Substitutions in a nanobody designed against a LIM zinc-binding domain protein

The starting design was a 113-residue nanobody modelled against two helical segments and neighbouring loops of a LIM zinc-binding domain-containing protein from an Acidobacteriota bacterium. All structures and binding outcomes here are computed predictions, and none comes from an assay. Numbering is sequential along each chain rather than by antibody convention.

Target: MSGLPSRARVAEALTRGRFVAQKEFPEYVYSPSGSLVMRCPACKEMSLGDAIDVFVHRHCGTCIRCGHELEPVTLATR

Starting nanobody: QVQLVESGGGLVQPGRSLRLSCAASGYKLKDYATAWYRQAPGKQRELVASIFGDDYTNYADSVKGRFTISRDNGKNTVYLQMNSLKPEDTAVYYCNVAFSDYWGQGTQVTVSS

Computed backbone of the complex, before any changes:
């Protein structure tokens, strides 16, 4: 249950060329600096990720504590 | 040192085919999304096709059924097979690491009736 936006939705954002992640994918939680808030699904540790890396390239990263793949936090799941 | 080099453009008659290549270095294509854009004189750059690291593909409506994007991970190259070419496909074609500053130099495709 990664919670990533669909590939079709990302592909649609590509038609606009430039995007601000908060405008294209407003249902996610961002830090004040604009980084994407990530969470380990196992141990619940929070961290920050780059929205392009996560949403476009699917590079979510792994939890440094337990090694599980991180997932983005949504407003619905915070 | 990410580099993208497009090739395969040229002058062709309508109805013919061309295959464009985007040779990538400095990163692995299987780990990133790649997009083809095109820009005709006096027009805005438009998305043509994209391929994600897991091989999910997407196409602009104007090229669906005629163009196919594909990838060869061993050669680290993305291809755009363009069939049934029309004069409206005339443009400079660019490949791009999606939402990045990394672009190729472009390759000219001219379809002359």
């Amino acid at each position: 249950m990664s919670g990533l936006p669909s590939r079709a939705r990302v592909a649609e954002a590509l038609t606009r060329g430039r995007f601000v992640a908060q405008k294209e994918f407003p249902e996610y939680v961002y830090s004040p600096s604009g980084s994407l808030v990530m969470r380990c699904p196992a141990c619940k540790e929070m961290s920050l990720g780059d929205a392009i890396d996560v949403f476009v390239h699917r590079h979510c990263g792994t939890c440094i504590r337990c090694g599980h793949e991180l997932e983005p936090v949504t407003l619905a799941t915070r | 040192q990410v580099q993208l080099v497009e090739s395969g453009g040229g002058l062709v008659q309508p109805g013919r085919s061309l295959r464009l290549s985007c040779a990538a270095s400095g990163y692995k294509l299987k780990d990133y999304a790649t997009a083809w854009y095109r820009q005709a004189p006096g027009k805005q750059r438009e998305l043509v096709a994209s391929i994600f690291g897991d091989d999910y593909t997407n196409y602009a409506d104007s090229v669906k059924g005629r163009f196919t994007i594909s990838r060869d991970n061993g050669k680290n190259t993305v291809y755009l097979q363009m069939n049934s070419l029309k004069p409206e496909d005339t443009a400079v074609y660019y490949c791009n690491v999606a939402f990045s500053d990394y672009w190729g130099q472009g390759t000219q495709v001219t379809v002359s009736s």

In CDR2, Phe52, Asp54, Tyr56 and Asn58 lay along the target helix bearing Arg7, Val10 and Ala11. Framework residues Tyr37 and Leu47 met the same helix at Leu14 and Thr15. CDR1 residues Asp31, Tyr32 and Ala33 engaged target His57 and His59, while Phe99 of CDR3 covered target Ala13, Leu14, Phe19, Ile52 and Val56. Each variant was compared with the parent sequence, meaning the best design up to that point.

The first variant combined Asp31Gln with Asn58Tyr, and its predicted binding was much weaker. Asp31 had made a backbone hydrogen bond to target His59, and Asn58 had rested on target Ala11. The variant could not be placed reliably on the target, so neither substitution could be singled out.

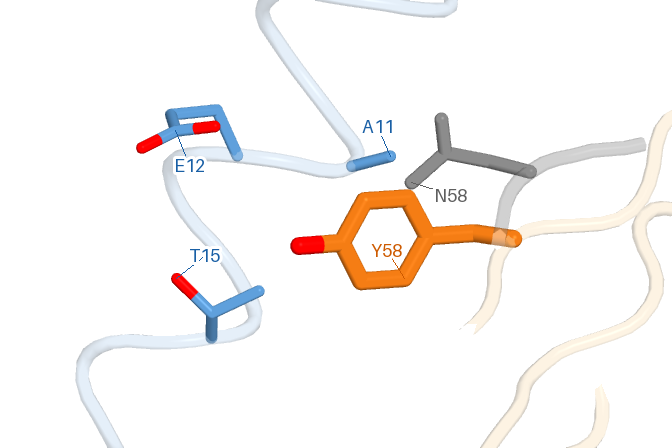
Asn58Tyr near target Ala11, Glu12 and Thr15, with the old side chain gray, the new one orange and target residues blue. Only one of the repeated predictions is pictured each time, with dashes for its possible hydrogen bonds; the text follows the consensus of the predictions, so the two can differ.

Asp54Tyr greatly weakened predicted binding. Asp54 had lain against target Arg7 and formed a salt bridge with it. Tyrosine is larger and uncharged, so loss of the charge pair plausibly explains why no dependable binding mode emerged.

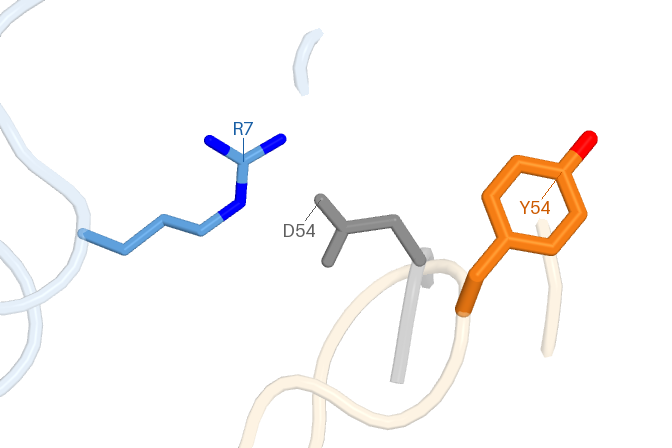
Asp54Tyr beside target Arg7, overlaid on the parent's pose.

With Lys28Thr in CDR1, predicted binding was far weaker and the nanobody's placement became uncertain. Lys28 had made no consistent contact with the target, so the contacts do not explain this result.

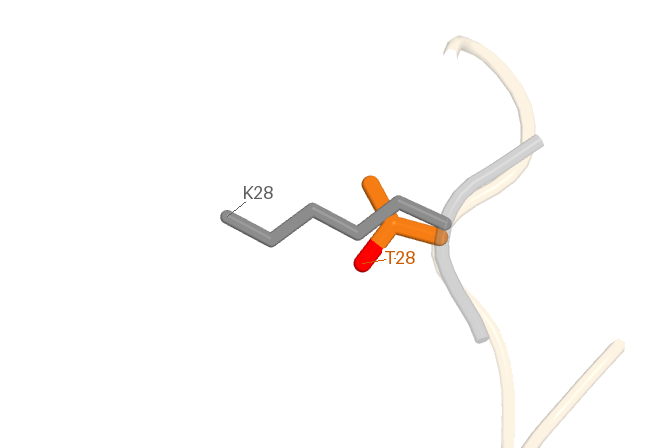
Lys28Thr, with no target residue close enough to draw.

Leu29Val, Asp31Gln and Ala33Thr together strengthened predicted binding, and all three entered the parent sequence. Position 29 stayed out of steady contact, and Gln31 preserved the backbone bond to target His59. Thr33 kept alanine's backbone bond to target His57, while also touching target Val56 and hydrogen bonding to its backbone. Threonine's methyl and hydroxyl groups suit that dual role, although this variant did not isolate its contribution.

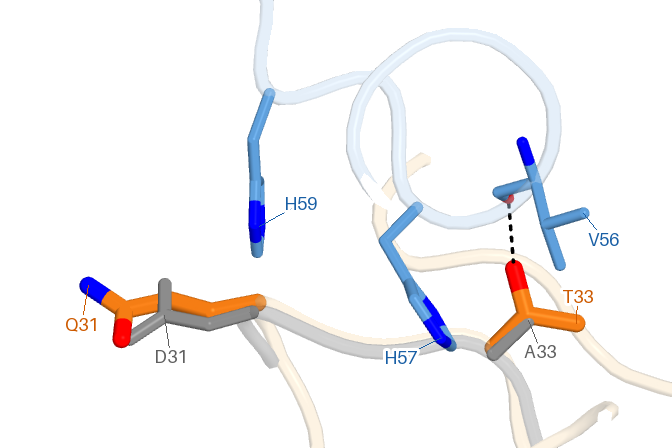
Ala33Thr and Asp31Gln beside target Val56, His57 and His59.

The pairing of Ser50Asn and Val97Thr gave much weaker predicted binding, with no well-defined complex. Ser50 in CDR2 had only grazed target Ala11 and Leu14, and Val97 in CDR3 had just reached target His57. Added bulk at 50 or added polarity at 97 may have been unfavourable, but such slight contacts offer little explanation.

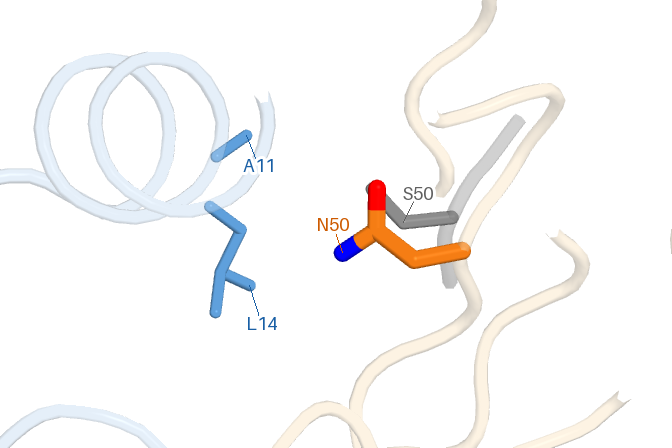
Ser50Asn near target Ala11 and Leu14.

Predicted binding fell sharply with Phe99Ala. In this parent, the phenyl ring lay across target Ala13, Leu14, Gly17, Phe19, Ile52 and Val56. A methyl group can cover little of that largely nonpolar patch, which may be why the nanobody found no clear position in this background.

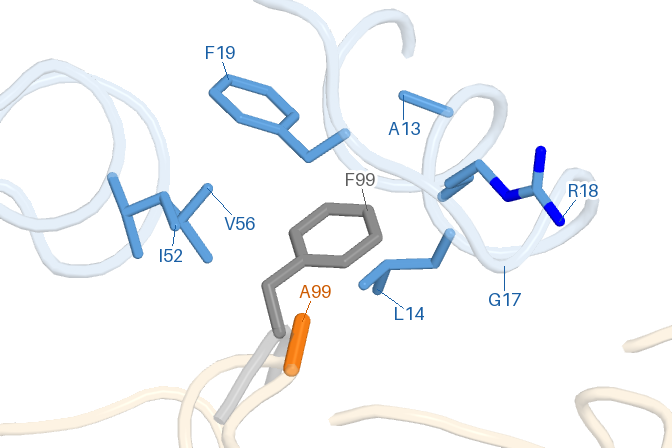
Phe99Ala among target Ala13, Leu14, Gly17, Arg18, Phe19, Ile52 and Val56, overlaid on the parent's pose.

Tyr56Val in CDR2 left predicted binding far weaker and the docking unresolved. The tyrosine had rested against target Arg7 and Ala8. An aromatic ring offers a broad face to an arginine side chain, and the short, branched valine probably could not replace it.

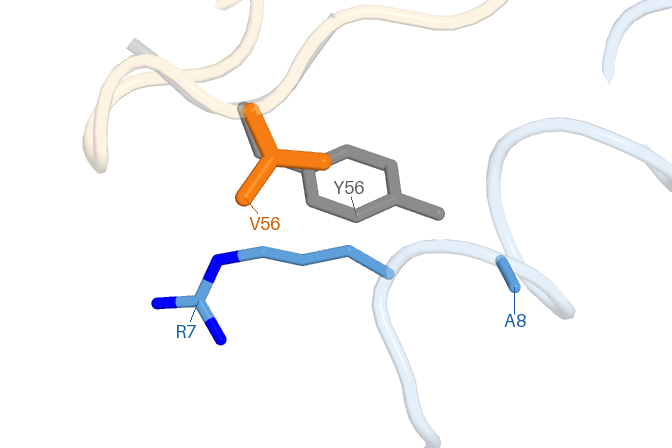
Tyr56Val near target Arg7 and Ala8, overlaid on the parent's pose.

For Tyr32Leu, predicted binding was much weaker. Tyr32 had contacted both target His57 and His59, and without it the model gave no trustworthy arrangement. Leucine retains hydrophobic bulk, so the result suggests that the histidines are better matched by tyrosine's flat ring or its hydroxyl.

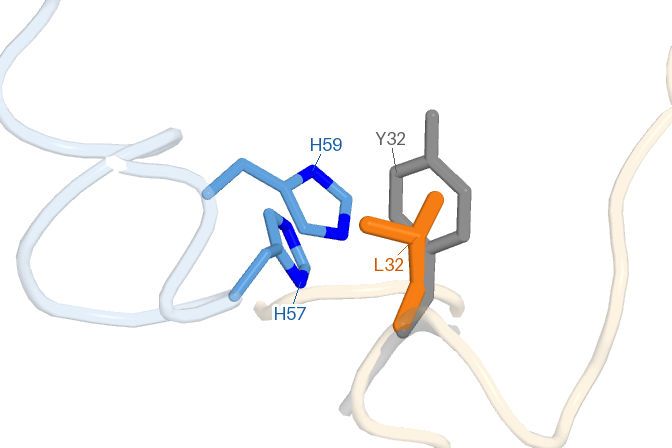
Tyr32Leu beside target His57 and His59, overlaid on the parent's pose.

A variant carrying Tyr32Ala, Thr33Pro and Phe52Tyr showed a large drop in predicted binding and no reliable placement. Alanine removed the ring that had met target His57 and His59. Proline lacks both the hydroxyl that bonded to target Val56 and a backbone NH, potentially disturbing the bond to His57. Tyrosine added a hydroxyl to the ring lying on target Arg7 and Val10. Any of these could have contributed.

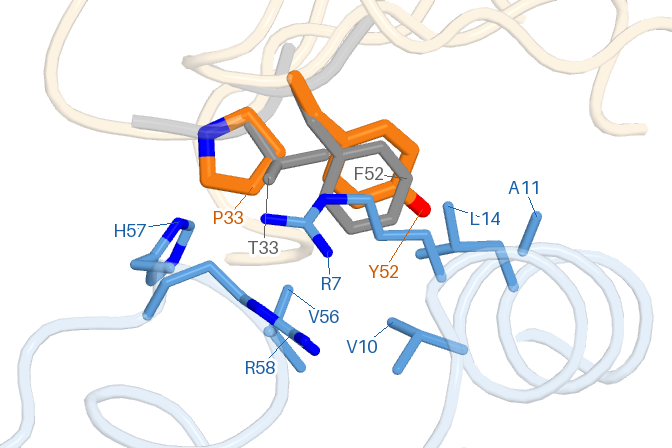
Phe52Tyr and Thr33Pro near target Arg7, Val10, Val56 and His57, overlaid on the parent's pose.

Ala98Asn in CDR3 made predicted binding much weaker, leaving the binding mode undetermined. Ala98 had hydrogen bonded to target His57 through its backbone, which asparagine could in principle also do. The larger, polar side chain may have fitted poorly so close to the target.

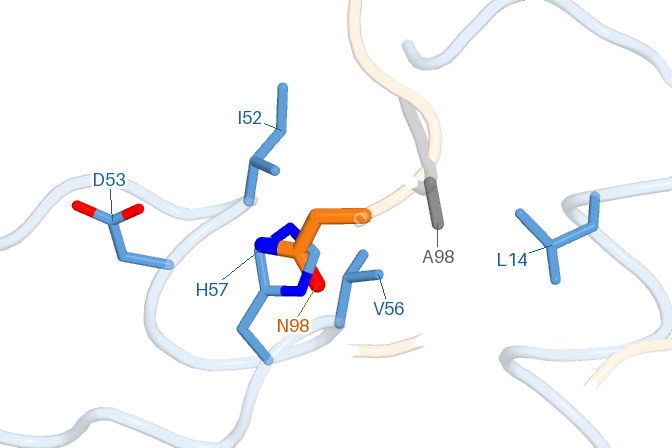
Ala98Asn near target Leu14, Ile52, Asp53, Val56 and His57, overlaid on the parent's pose.

Far weaker predicted binding followed Thr33His. Thr33 had supplied close packing and a hydrogen bond at target Val56, next to its backbone bond with target His57. An imidazole ring is probably too large to reproduce that geometry, and the variant had no convincing fit.

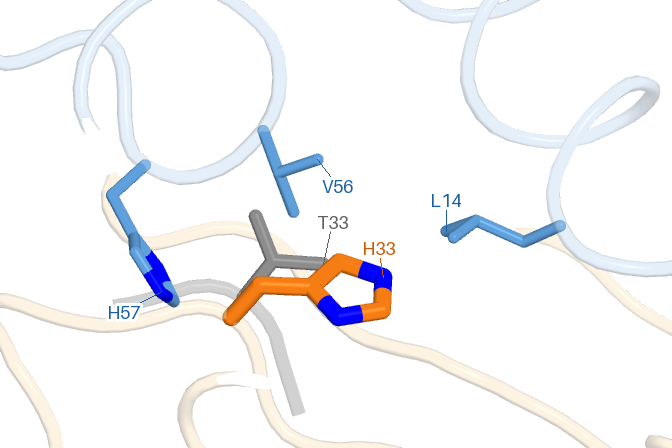
Thr33His near target Leu14, Val56 and His57.

When Tyr32Thr, Thr33Asn and Phe52Tyr were combined, predicted binding was much weaker and the complex poorly defined. The variant gave up the ring against target His57 and His59, exchanged the threonine at target Val56 for an amide, and added polarity near target Arg7 and Val10. Phe52Tyr had again accompanied two CDR1 substitutions, so its own effect remained unknown.

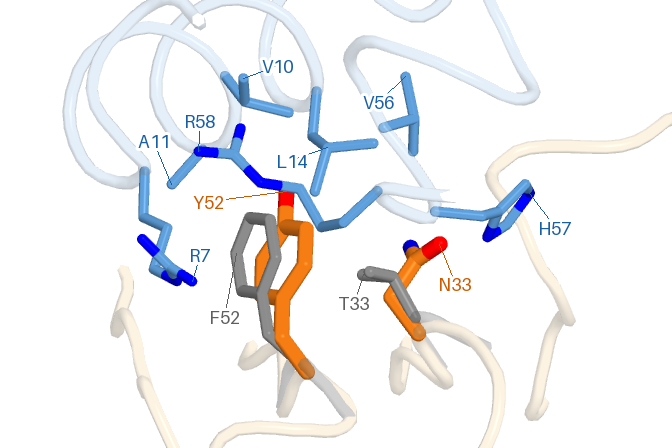
Phe52Tyr and Thr33Asn near target Arg7, Val10, Val56 and His57, overlaid on the parent's pose.

Thr34His produced stronger predicted binding and was kept in the parent sequence. Neither residue at this CDR1 position touched the target consistently, but the nanobody's Phe99 gained a contact with target Arg18. The benefit was presumably indirect, perhaps through a small adjustment of the loops.

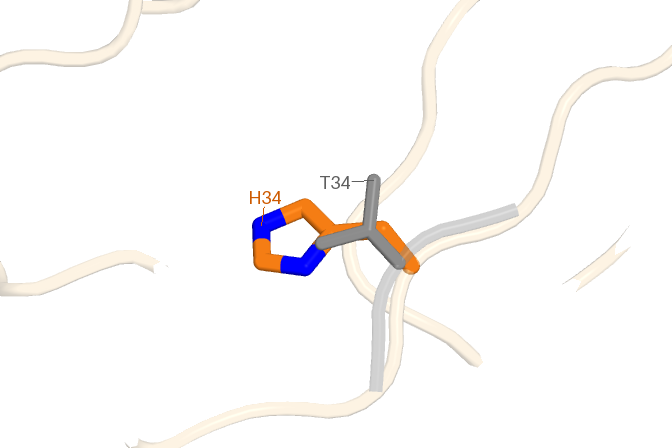
Thr34His, with no target residue close enough to draw.

With Asn58Tyr and Phe99Ala together, predicted binding was stronger, and both were carried forward. Tyr58 kept the contact with target Ala11 and extended along the helix to Thr15. Ala99 retained only target Phe19 and Ile52, giving up Ala13, Leu14, Arg18 and Val56, but the neighbouring Ala98 now reached target Leu14. Both substitutions had appeared in much weaker predictions earlier, so their effects seem to depend on the surrounding sequence. The added helix contact may have offset the loss of the phenyl ring, though neither substitution was tested alone in this parent.

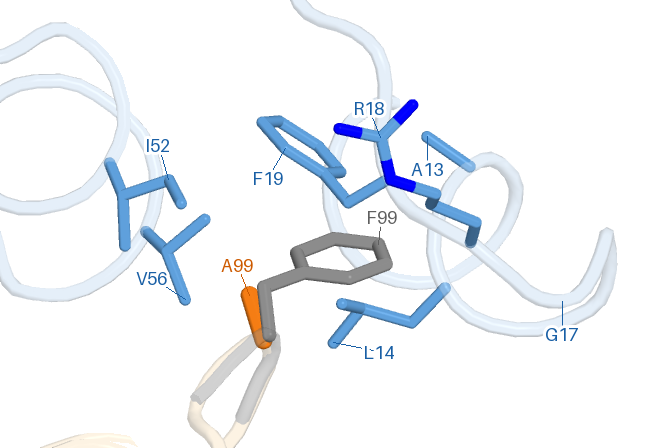
Phe99Ala among target Ala13, Leu14, Gly17, Arg18, Phe19, Ile52 and Val56.

Phe52Leu with Tyr56Ser sharply reduced predicted binding, and no credible docking remained. The nanobody's Phe52 had contacted target Arg7, Val10 and Arg58, and its Tyr56 had covered target Arg7 and Ala8. Removing both rings probably left Arg7 poorly enclosed, consistent with the Tyr56Val result.

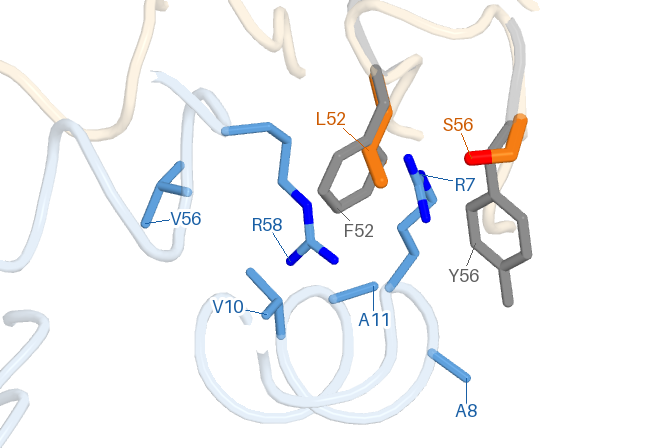
Phe52Leu and Tyr56Ser near target Arg7, Ala8, Val10 and Arg58, overlaid on the parent's pose.

The combination of Thr33Ala and Tyr58Glu was predicted to bind far more weakly, in an uncertain orientation. Alanine lacks the hydroxyl that had bonded to target Val56. Glutamate replaced the ring on target Ala11 and Thr15 with a negative charge, possibly repelled by the nearby target Glu12. The two effects could not be separated.

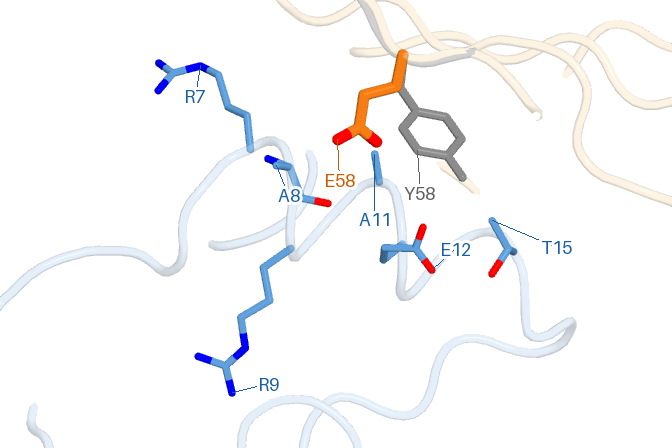
Tyr58Glu near target Arg7, Ala8, Arg9, Ala11, Glu12 and Thr15.

Thr33Ala, Tyr58Asn and Ala99Phe restored three starting residues, and predicted binding was much weaker. Ala33 kept the backbone bond to target His57 but lost both interactions with target Val56, while Asn58 touched target Ala11 without reaching Thr15. Phe99 spread over target Ala13, Leu14, Phe19, Ile52 and Val56. The nanobody's Phe52 gained target Ala11, and its Ala98 lost Leu14. The broader coverage at 99 apparently did not make up for the losses elsewhere.

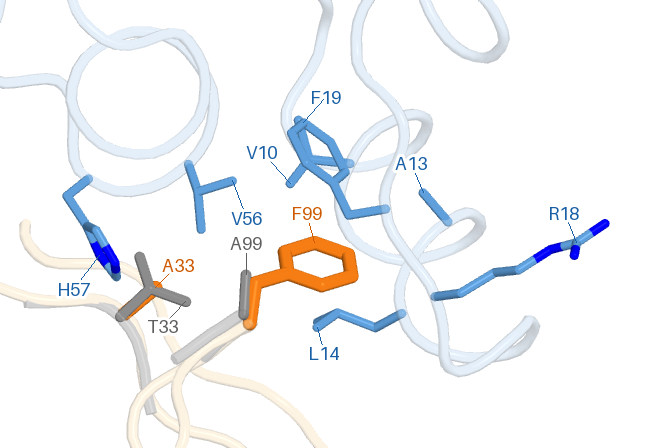
Ala99Phe and Thr33Ala near target Val10, Ala13, Leu14, Arg18, Phe19, Val56 and His57.

Ala98Trp together with Ala99Tyr resulted in far weaker predicted binding. Trp98 kept its backbone bond to target His57 and its contact with Leu14, adding Ala11 and Val56. Tyr99 touched target Leu14, Phe19 and Ile52 and hydrogen bonded to the Phe19 backbone. However, the nanobody's Tyr37 lost its hydrogen bond to target Leu14, and its Phe52 lost target Val10. The two large rings may have gained local contacts by pushing the rest of the nanobody out of position.

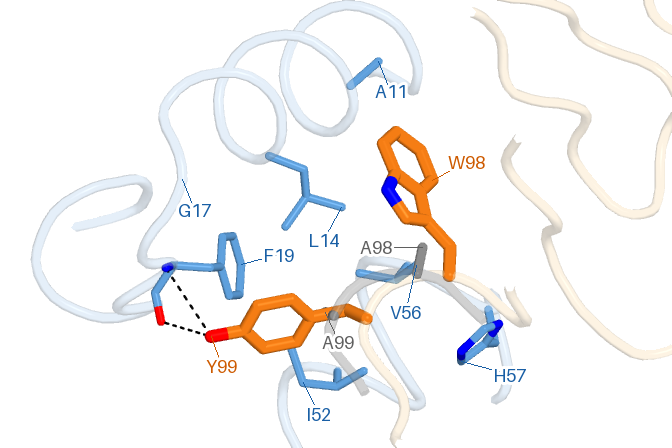
Ala98Trp and Ala99Tyr among target Ala11, Leu14, Gly17, Phe19, Ile52, Val56 and His57.

The best design carried Leu29Val, Asp31Gln, Ala33Thr, Thr34His, Asn58Tyr and Phe99Ala. Its predicted binding was far stronger than that of the starting nanobody, and its interface was modelled with confidence.

Final nanobody: QVQLVESGGGLVQPGRSLRLSCAASGYKVKQYTHAWYRQAPGKQRELVASIFGDDYTYYADSVKGRFTISRDNGKNTVYLQMNSLKPEDTAVYYCNVAASDYWGQGTQVTVSS

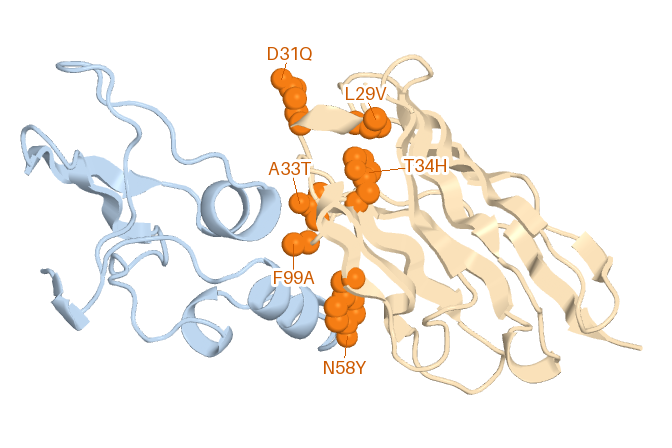
The final complex, with the target pale blue, the nanobody pale orange and side chains that differ from the start as orange spheres.

The predictions favoured a binder that surrounds target Arg7 with an acidic residue at 54 and aromatic rings at 52 and 56, and follows the helix to target Ala11 and Thr15 with tyrosine at 58. On the other side, they favoured tyrosine at 32 against target His57 and His59, and a small hydroxyl-bearing threonine at 33 against target Val56. Backbone hydrogen bonds from binder positions 31, 33 and 98 to the two histidines completed this region. Framework Tyr37 bonded to the backbone of target Leu14 and Leu47 touched target Thr15, though neither binder residue was varied.

In CDR3, the predictions favoured alanine at 98, and alanine at 99 only in the background containing His34 and Tyr58. They disfavoured removing the charge at 54 or the rings at 32 and 56, enlarging the side chains at 33 and 98, and gaining CDR3 contacts at the expense of those along the helix. Binder positions without steady contact also mattered, with lysine preferred to threonine at 28 and histidine preferred to threonine at 34.